Researcher: The surface our nanobody covers is a mostly helical face, plus the C-terminal tail, of a fungal glutaredoxin domain-containing protein.

The target sequence is: MPVKKLLLDLIQKNSTMVFSKSYCPFCNTAKKALSQHKYDFKALELDLEPNGDKIQAQLQALTGQTTVPNIFINQKHIGGCDALLKKLSLENV

The starting nanobody is: EVQLVESGGGLVQAGESLRLSCAASGSLSRINLMGWYRQPPGKQREGVAAIIYNGDTDYAESVKGRFAISKANAKNTVYLQMNSLRPEDTAVYYCKVLNNGRIYWGQGTQVTVSS

Predicted structure:
């Protein structure tokens, strides 16, 4: 199954998409921050996915980002936890 | 539990300055972001300035060049230096802290700028 198709489908189908690892503190911060700011999001835990390493390699090819969390909002690549926090910094809650 | 205490508000004349402080205390583990919001009379709350854990800052367009946010990490305190104040800056100013992904708000401090 082509992991690139799965990746692009997840980004397209979800208004906010978080590529994550379940043990990562920055990933958990990002998910909590999204919830506190009333974003609906989907997370994919790459460490729990059978093809997680391939998906992460495709994320690097698509975005240049090697790290998690790797976040998309409205199909645009936002970046990691620091980029998300900057985007949220002045939003009303 | 995290508690936030704002101080430094008051009544000033247009063109004057104020410095707001917000001290965070309690069960602090990882402060992700500290910032300031304001609620002008009869209007909805709006973001003013923020500083994130890596030192990056953000400002509302209406305050750029007049307001400066800073923090003292050892004291878990964020400051807002407000220069060249205008009557439209009149509002209750609220401190916001994101600690380990959760939002905490202060009680608010009144800033009133007379013309």
């Amino acid at each position: 199954m082509p992991v690139k198709k799965l990746l692009l489908d997840l980004i397209q189908k979800n208004s906010t998409m978080v590529f994550s690892k379940s043990y990562c503190p920055f990933c958990n911060t990002a998910k909590k921050a999204l919830s506190q700011h009333k974003y609906d999001f989907k997370a994919l835990e790459l460490d729990l996915e059978p093809n997680g390493d391939k998906i992460q390699a495709q994320l690097q090819a698509l975005t240049g980002q090697t790290t998690v969390p790797n976040i998309f909002i409205n199909q645009k690549h936002i970046g990691g936890c620091d980029a998300l926090l900057k985007k949220l910094s002045l939003e009303n809650v | 539990e995290v508690q936030l205490v704002e101080s430094g508000g008051g009544l000033v004349q247009a063109g004057e300055s104020l410095r707001l402080s917000c001290a965070a205390s309690g069960s602090l583990s990882r402060i992700n972001l500290m910032g300031w919001y304001r609620q002008p009379p009869g209007k909805q709350r709006e973001g003013v300035a923020a500083i994130i854990y890596n030192g990056d800052t953000d400002y509302a367009e209406s305050v750029k060049g007049r307001f400066a946010i800073s923090k003292a990490n050892a004291k878990n305190t964020v400051y807002l230096q407000m220069n060249s104040l205008r009557p439209e800056d009149t509002a209750v100013y609220y401190c916001k802290v994101l600690n380990n992904g959760r939002i905490y708000w202060g009680q608010g401090t009144q800033v009133t700028v007379s013309s």

Modeller: All structures and binding effects here are model predictions, not laboratory measurements. Numbering is sequential along each chain, with no antibody scheme. Mutations are always in the binder, and the contact partners I name belong to the target.

Researcher: What does Leu98→Phe do? This CDR3 leucine only grazes target Ala33, His37 and Leu85.

Modeller: The predicted effect is neutral, so the starting design remains the current lead. The ring packs against Ala33, Gln36 and Leu85, but binder Asn32 loses Leu85 and binder Ile103 loses His37. These changes may cancel out.

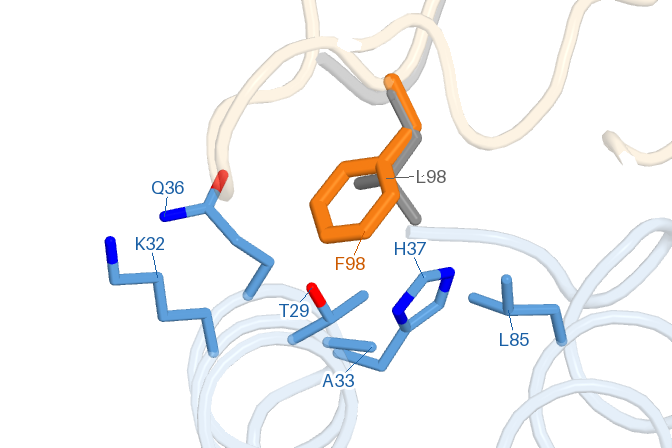
Leu98→Phe near target Ala33, Gln36 and Leu85, with the old side chain gray, the new one orange and target residues blue. Dashes in these pictures mark polar contacts in a single prediction; some don't hold up in repeat predictions, and the text doesn't count them.

Researcher: How about Asn32→Gln, Asn54→Ile and Asn100→Ser? Asn32 in CDR1 rests on target Leu85, Asn54 in CDR2 brushes Asp82, and Asn100 in CDR3 skims Thr29 and Lys32.

Modeller: That is a large predicted loss. The model finds no reliable placement for the binder, leaving no new contacts to explain it.

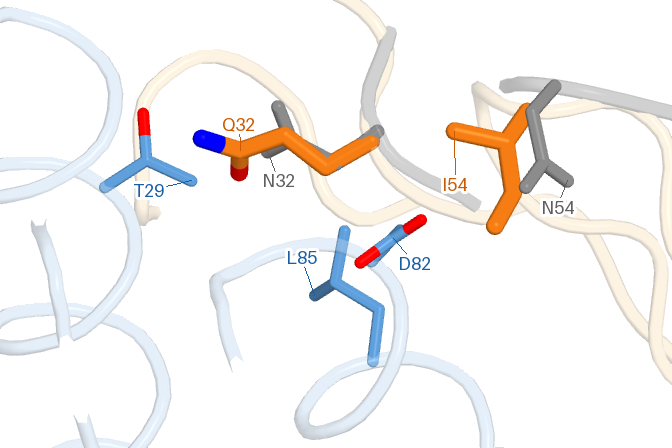
Asn32→Gln and Asn54→Ile, overlaid on the lead's pose near target Asp82 and Leu85.

Researcher: And Tyr53→Lys, Asn100→Asp and Ile103→Leu? Tyr53 in CDR2 lies against target Phe26, Asp82 and Leu85. Asn100 is peripheral, while Ile103 in CDR3 contacts Gln36, His37 and Val93, its backbone hydrogen-bonding to Gln36.

Modeller: This variant is expected to be a much weaker binder, and its position is uncertain. Replacing a ring with a charge beside hydrophobic residues could be costly, though the mutations cannot be separated.

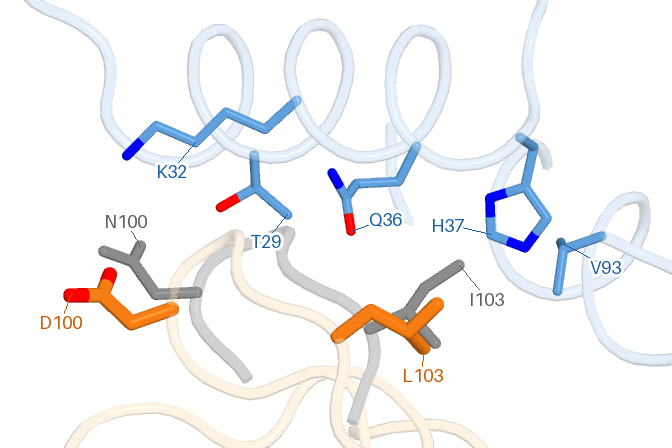
Ile103→Leu and Asn100→Asp, overlaid on the lead's pose near target Lys32, Gln36 and Val93.

Researcher: Take Leu33→Phe, Leu98→Pro and Gly101→Ser. Leu33 in CDR1 sits on target Ser89. Leu98 makes its light contacts, and Gly101 in CDR3 skirts Thr29, Lys32, Ala33 and Gln36.

Modeller: The predicted effect is strongly negative, with no dependable complex. Adding proline and removing glycine both restrict a backbone, so CDR3 may be distorted.

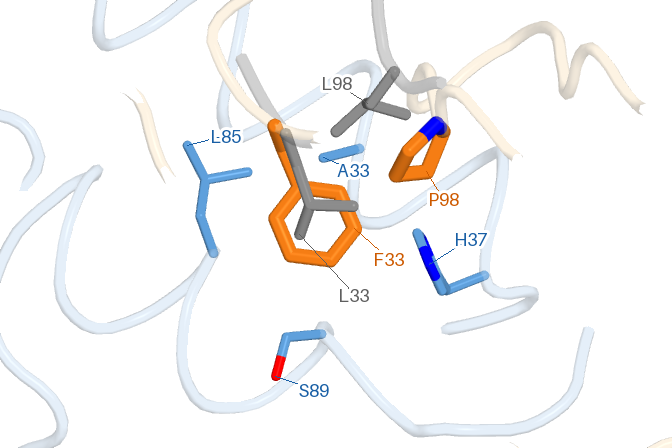
Leu33→Phe and Leu98→Pro, overlaid on the lead's pose near target His37, Leu85 and Ser89.

Researcher: What about Leu33→Gly, Asp56→His and Tyr59→Asp? Leu33 meets target Ser89, while CDR2's Asp56 and Tyr59 just reach Lys86 and Leu90, respectively.

Modeller: A large loss is predicted, and the binder has no clear placement. Glycine removes the side chain facing Ser89, but any of the three could be responsible.

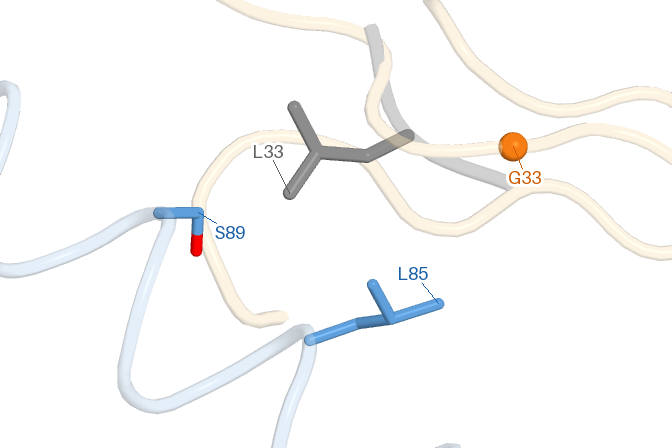
Leu33→Gly beside target Leu85 and Ser89.

Researcher: Suppose we combine Leu33→Val, Asn54→Gln and Asn100→Ser. Leu33 leans on target Ser89, and the asparagines lightly touch Asp82 and the Thr29–Lys32 stretch.

Modeller: It is expected to be a far weaker binder. The substitutions are chemically mild, and without a trustworthy structure the cause is unclear.

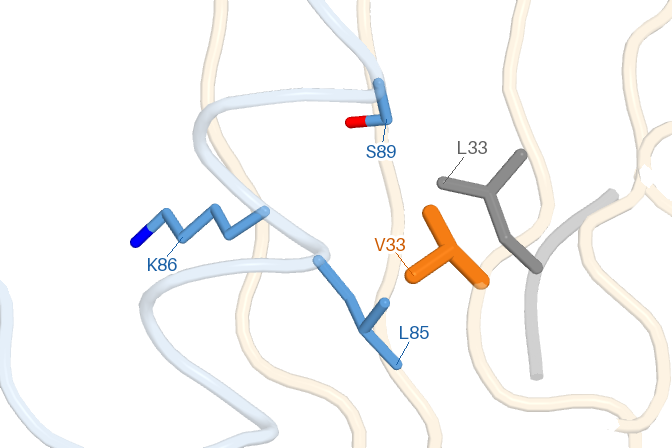
Leu33→Val beside target Leu85, Lys86 and Ser89.

Researcher: What happens with Asn54→Arg, Thr57→Gly and Lys96→Ala? Asn54 and Thr57 in CDR2 graze target Asp82 and Lys86, respectively, and Lys96 in CDR3 hydrogen-bonds to His37.

Modeller: The predicted loss is large, and the docking is unresolved. Alanine cannot make that hydrogen bond, but glycine might also loosen CDR2, or arginine crowd it.

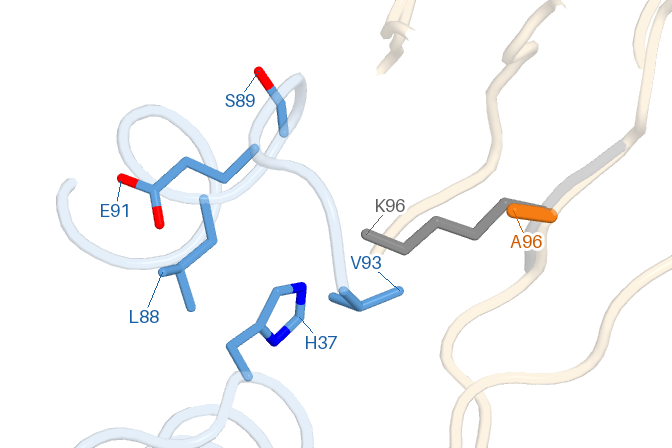
Lys96→Ala, overlaid on the lead's pose near target His37 and Glu91.

Researcher: And Tyr53→Asn alone, where the ring covers target Phe26, Asp82 and Leu85?

Modeller: The predicted effect is sharply negative, and no convincing complex forms. This isolates position 53: a small polar side chain probably cannot replace the ring's broad packing against Phe26 and Leu85.

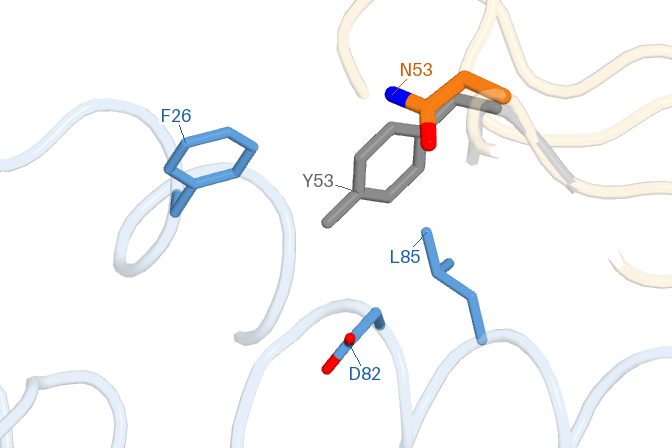
Tyr53→Asn, overlaid on the lead's pose near target Phe26, Asp82 and Leu85.

Researcher: Consider Asn32→Leu, Asn54→Arg and Leu98→Val. Asn32 contacts target Leu85, Asn54 borders Asp82, and Leu98 brushes Ala33, His37 and Leu85.

Modeller: We get a large predicted loss, with no settled arrangement. Leucine near Leu85 and arginine near Asp82 look complementary, but matching chemistry also needs suitable geometry.

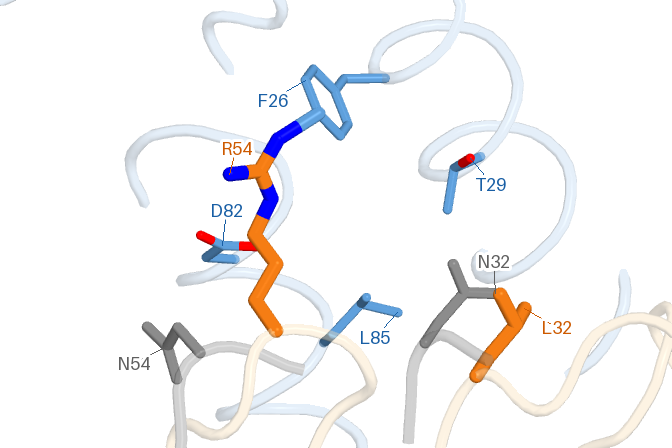
Asn32→Leu and Asn54→Arg beside target Asp82 and Leu85.

Researcher: What of Ala50→Trp, Ile52→Lys and Tyr53→Arg, all in CDR2? Ala50 touches target Ser89, Ile52 lies on Asp82, Leu85 and Lys86, and Tyr53 reaches Phe26, Asp82 and Leu85.

Modeller: This is expected to be a much weaker binder, which the model cannot place reliably. Tryptophan may not fit, and two positive charges replace packing residues near Lys86.

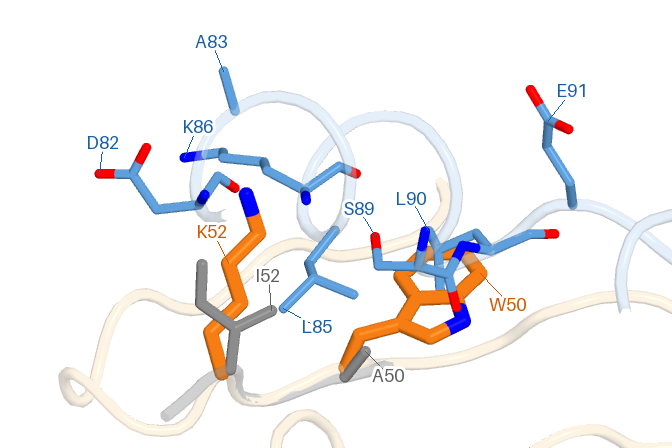
Ile52→Lys and Ala50→Trp, overlaid on the lead's pose near target Leu85, Lys86 and Ser89.

Researcher: How does Arg102→Asp fare? This CDR3 arginine makes only glancing contact with target Gln36.

Modeller: It brings a predicted gain and becomes the current lead. Asp102 forms a salt bridge with target Lys32, and binder Leu98 now packs against His37. Swapping a positive charge for a negative one near that lysine is the likely benefit.

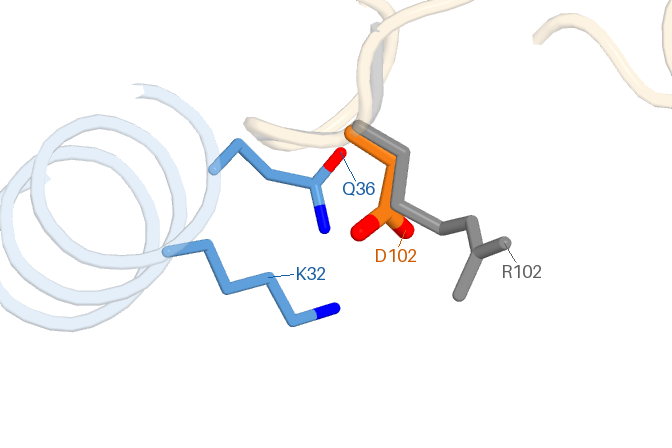
Arg102→Asp beside target Lys32 and Gln36.

Researcher: On that lead, what about Asn32→Tyr, Ala50→Gly and Asn54→Glu? The original residues meet target Leu85, Ser89 and, faintly, Asp82, in that order.

Modeller: The predicted effect is strongly negative, and the binding mode is undetermined. Glutamate could repel Asp82, or tyrosine could be too bulky.

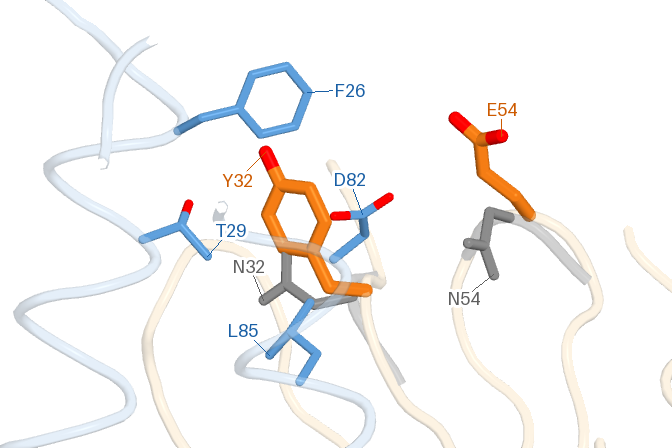
Asn32→Tyr and Asn54→Glu, overlaid on the lead's pose near target Asp82 and Leu85.

Researcher: And Asp56→Gly, Tyr59→Asn and Gly101→Tyr? Asp56 skims target Lys86, Tyr59 skims Leu90, and Gly101 lies lightly along the helix carrying Lys32 and Ala33.

Modeller: A large predicted loss follows, without a credible complex. There may be no room for a ring at 101, although that mutation is not isolated.

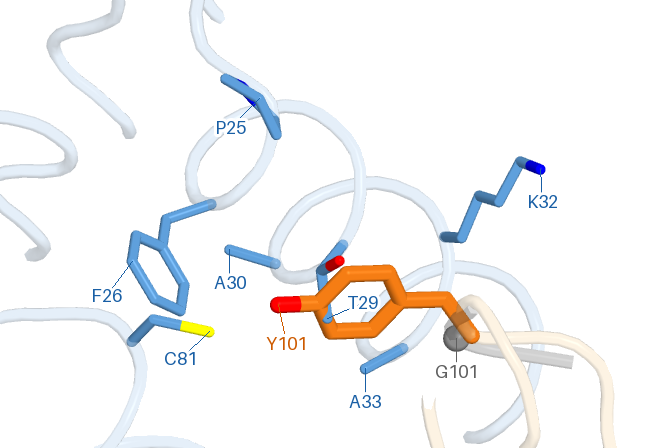
Gly101→Tyr, overlaid on the lead's pose near target Thr29, Lys32 and Ala33.

Researcher: Take Ile52→Gly, Asn54→Gln and Asp102→Trp. Ile52 rests on target Leu85 and Lys86, Asn54 grazes Asp82, and Asp102 pairs with Lys32.

Modeller: The variant is expected to be a far weaker binder, with no well-defined position. Removing both the isoleucine's packing and the salt bridge is a plausible cause.

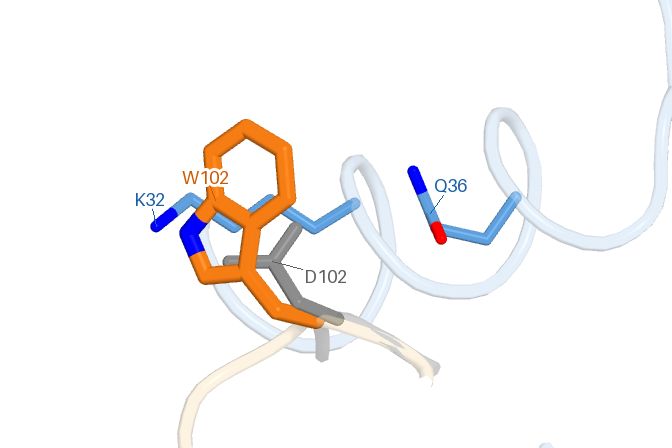
Asp102→Trp, overlaid on the lead's pose near target Lys32 and Gln36.

Researcher: What about Thr57→Leu, Asp58→Asn and Leu98→Phe? Thr57 brushes target Lys86, Asp58 in CDR2 hydrogen-bonds to Ser89 and contacts Leu90, and Leu98 sits against His37.

Modeller: The predicted effect is positive, making this the current lead. Asn58 keeps the aspartate's contacts, packs against Lys86 and hydrogen-bonds to its backbone, plausibly because an amide can donate a hydrogen bond. Phe98 rests on Ala33 and Leu85, while Leu57 still only brushes Lys86.

Binder Tyr53 adds Cys81 and a hydrogen bond to the Asp82 backbone, and Asn54 closes in on Asp82. Meanwhile, binder Asn32 loses Leu85, Ala50 loses Ser89, and Lys96 loses its His37 bond. Leu98→Phe was neutral alone, but no single mutation can be credited here.

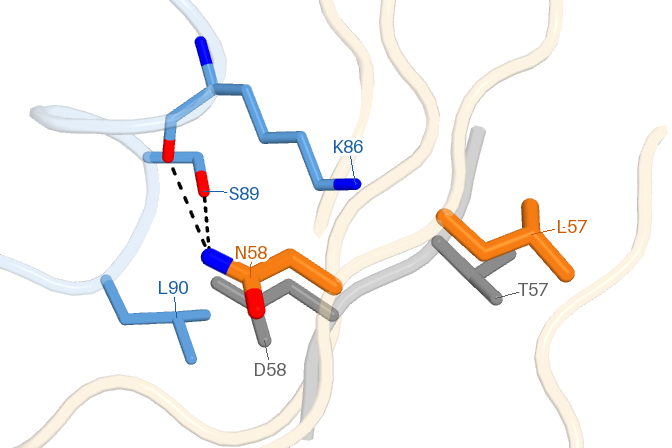
Asp58→Asn and Thr57→Leu beside target Lys86, Ser89 and Leu90.

Researcher: What does Tyr53→Pro do? The tyrosine now covers target Phe26, Cys81, Asp82 and Leu85, and has that backbone hydrogen bond.

Modeller: There is a predicted loss. Proline keeps only Leu85, and binder Asn54 loses a hydrogen bond to Asp82. Binder Lys96 regains its His37 bond and Phe98 reaches Lys32, but these apparently cannot make up for the ring.

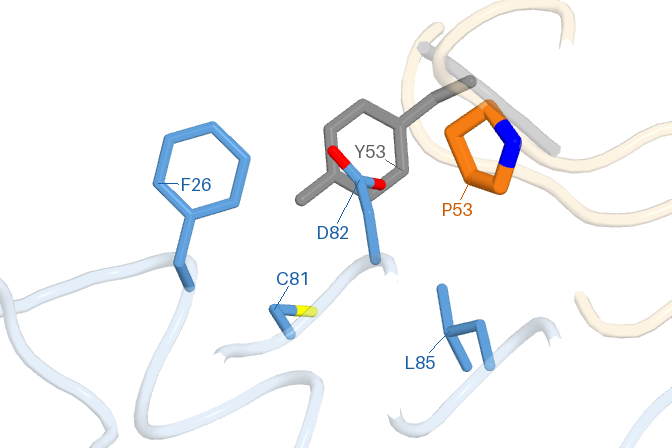
Tyr53→Pro beside target Phe26, Cys81, Asp82 and Leu85.

Researcher: And Arg30→Glu, Ile52→Val and Tyr53→Ile? Arg30 in CDR1 grazes target Pro25 and Phe26, Ile52 contacts Leu85 and Lys86, and Tyr53 spans Phe26, Cys81, Asp82 and Leu85.

Modeller: It is expected to be a weaker binder. Glu30 skims Phe26, Val52 trades Leu85 for Asp82, and Ile53 hardly reaches Asp82. Binder Asn32 and Leu33 pick up Leu85, but Asn54 loses its Asp82 bond and Asn58 its Lys86 packing. The missing ring is a likely contributor, suggesting that hydrophobicity alone is insufficient at 53.

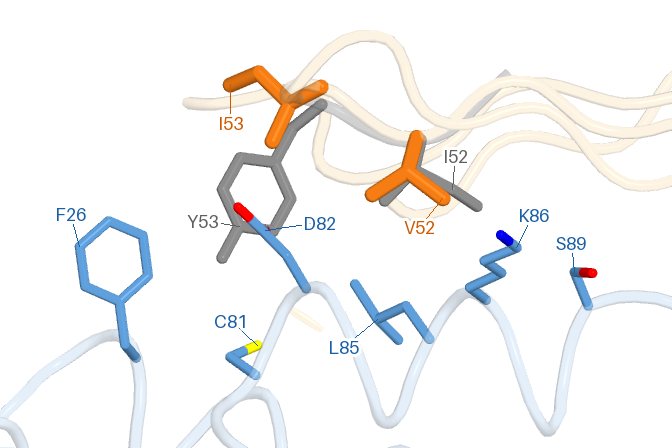
Ile52→Val and Tyr53→Ile beside target Phe26, Asp82, Leu85 and Lys86.

Researcher: How about Asn32→Ser, Leu33→Val and Asn54→Ser? Asn32 now lies on target Thr29, Leu33 on Ser89, and Asn54 packs against Asp82 and hydrogen-bonds to it.

Modeller: This yields a predicted gain and becomes the current lead. Ser32 lightly touches Thr29 and Leu85, Val33 packs against Leu85, and Ser54 contacts Asp82 without the hydrogen bond. Binder Phe98 adds Lys32, though Asp56 comes close to the like-charged Asp82. Smaller side chains may let the loops fit better. Leu33→Val also appeared in a large predicted loss, so its value may depend on the accompanying residues.

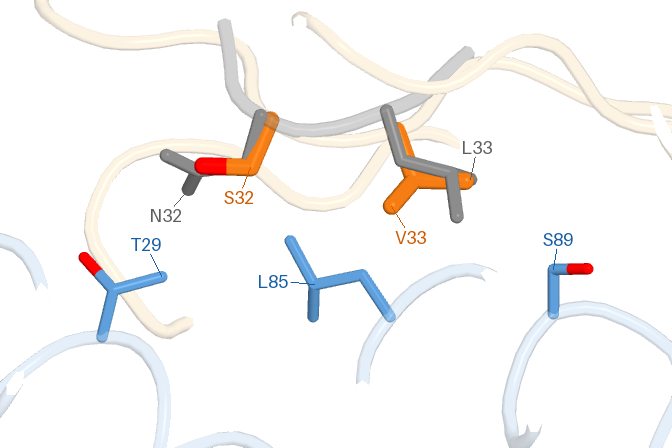
Leu33→Val and Asn32→Ser beside target Thr29, Leu85 and Ser89.

Researcher: Which design is best overall?

Modeller: That one. It is expected to be a much stronger binder than the start, and its interface is confidently predicted. It carries Asn32→Ser, Leu33→Val, Asn54→Ser, Thr57→Leu, Asp58→Asn, Leu98→Phe and Arg102→Asp.

Its sequence is: EVQLVESGGGLVQAGESLRLSCAASGSLSRISVMGWYRQPPGKQREGVAAIIYSGDLNYAESVKGRFAISKANAKNTVYLQMNSLRPEDTAVYYCKVFNNGDIYWGQGTQVTVSS

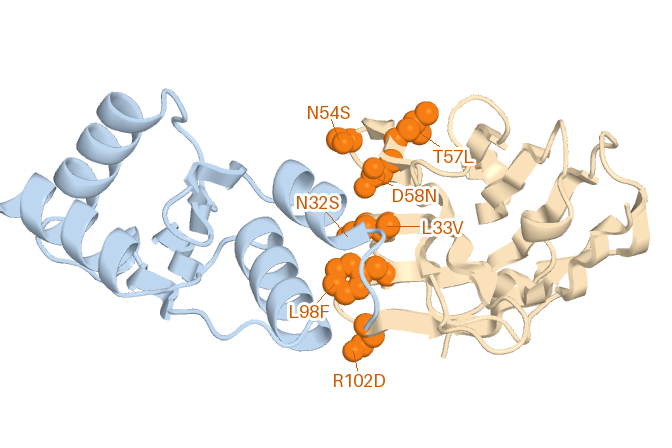
The whole final complex, with the target pale blue, the binder pale orange and side chains that differ from the start as orange spheres.

Researcher: So what does this target want from a binder?

Modeller: The predictions favor hydrophobic packing around target Leu85, supplied by binder Val33, Ile52, Tyr53 and Phe98. Tyrosine at 53 has the clearest support, since it also covers Phe26, Cys81 and Asp82, and every variant replacing it brings a predicted loss.

Hydrogen bonds surround that patch. Binder Asn58 bonds to Ser89 and the Lys86 backbone, and the Gly101 backbone to Gln36. From the framework, Tyr37 bonds to the backbone of Ser89 and Glu91, and the Arg45 backbone to Asn92, while Trp105 joins CDR3's Ile103 against Val93. Aspartate is favored over arginine at 102, although its Lys32 salt bridge is not among the final contacts.

On evidence from combined mutations only, the predictions favor small residues at 32 and 54 and glycine at 101. They argue against bulk at those positions, against charge or glycine at 52 and, most firmly, against giving up the tyrosine at 53.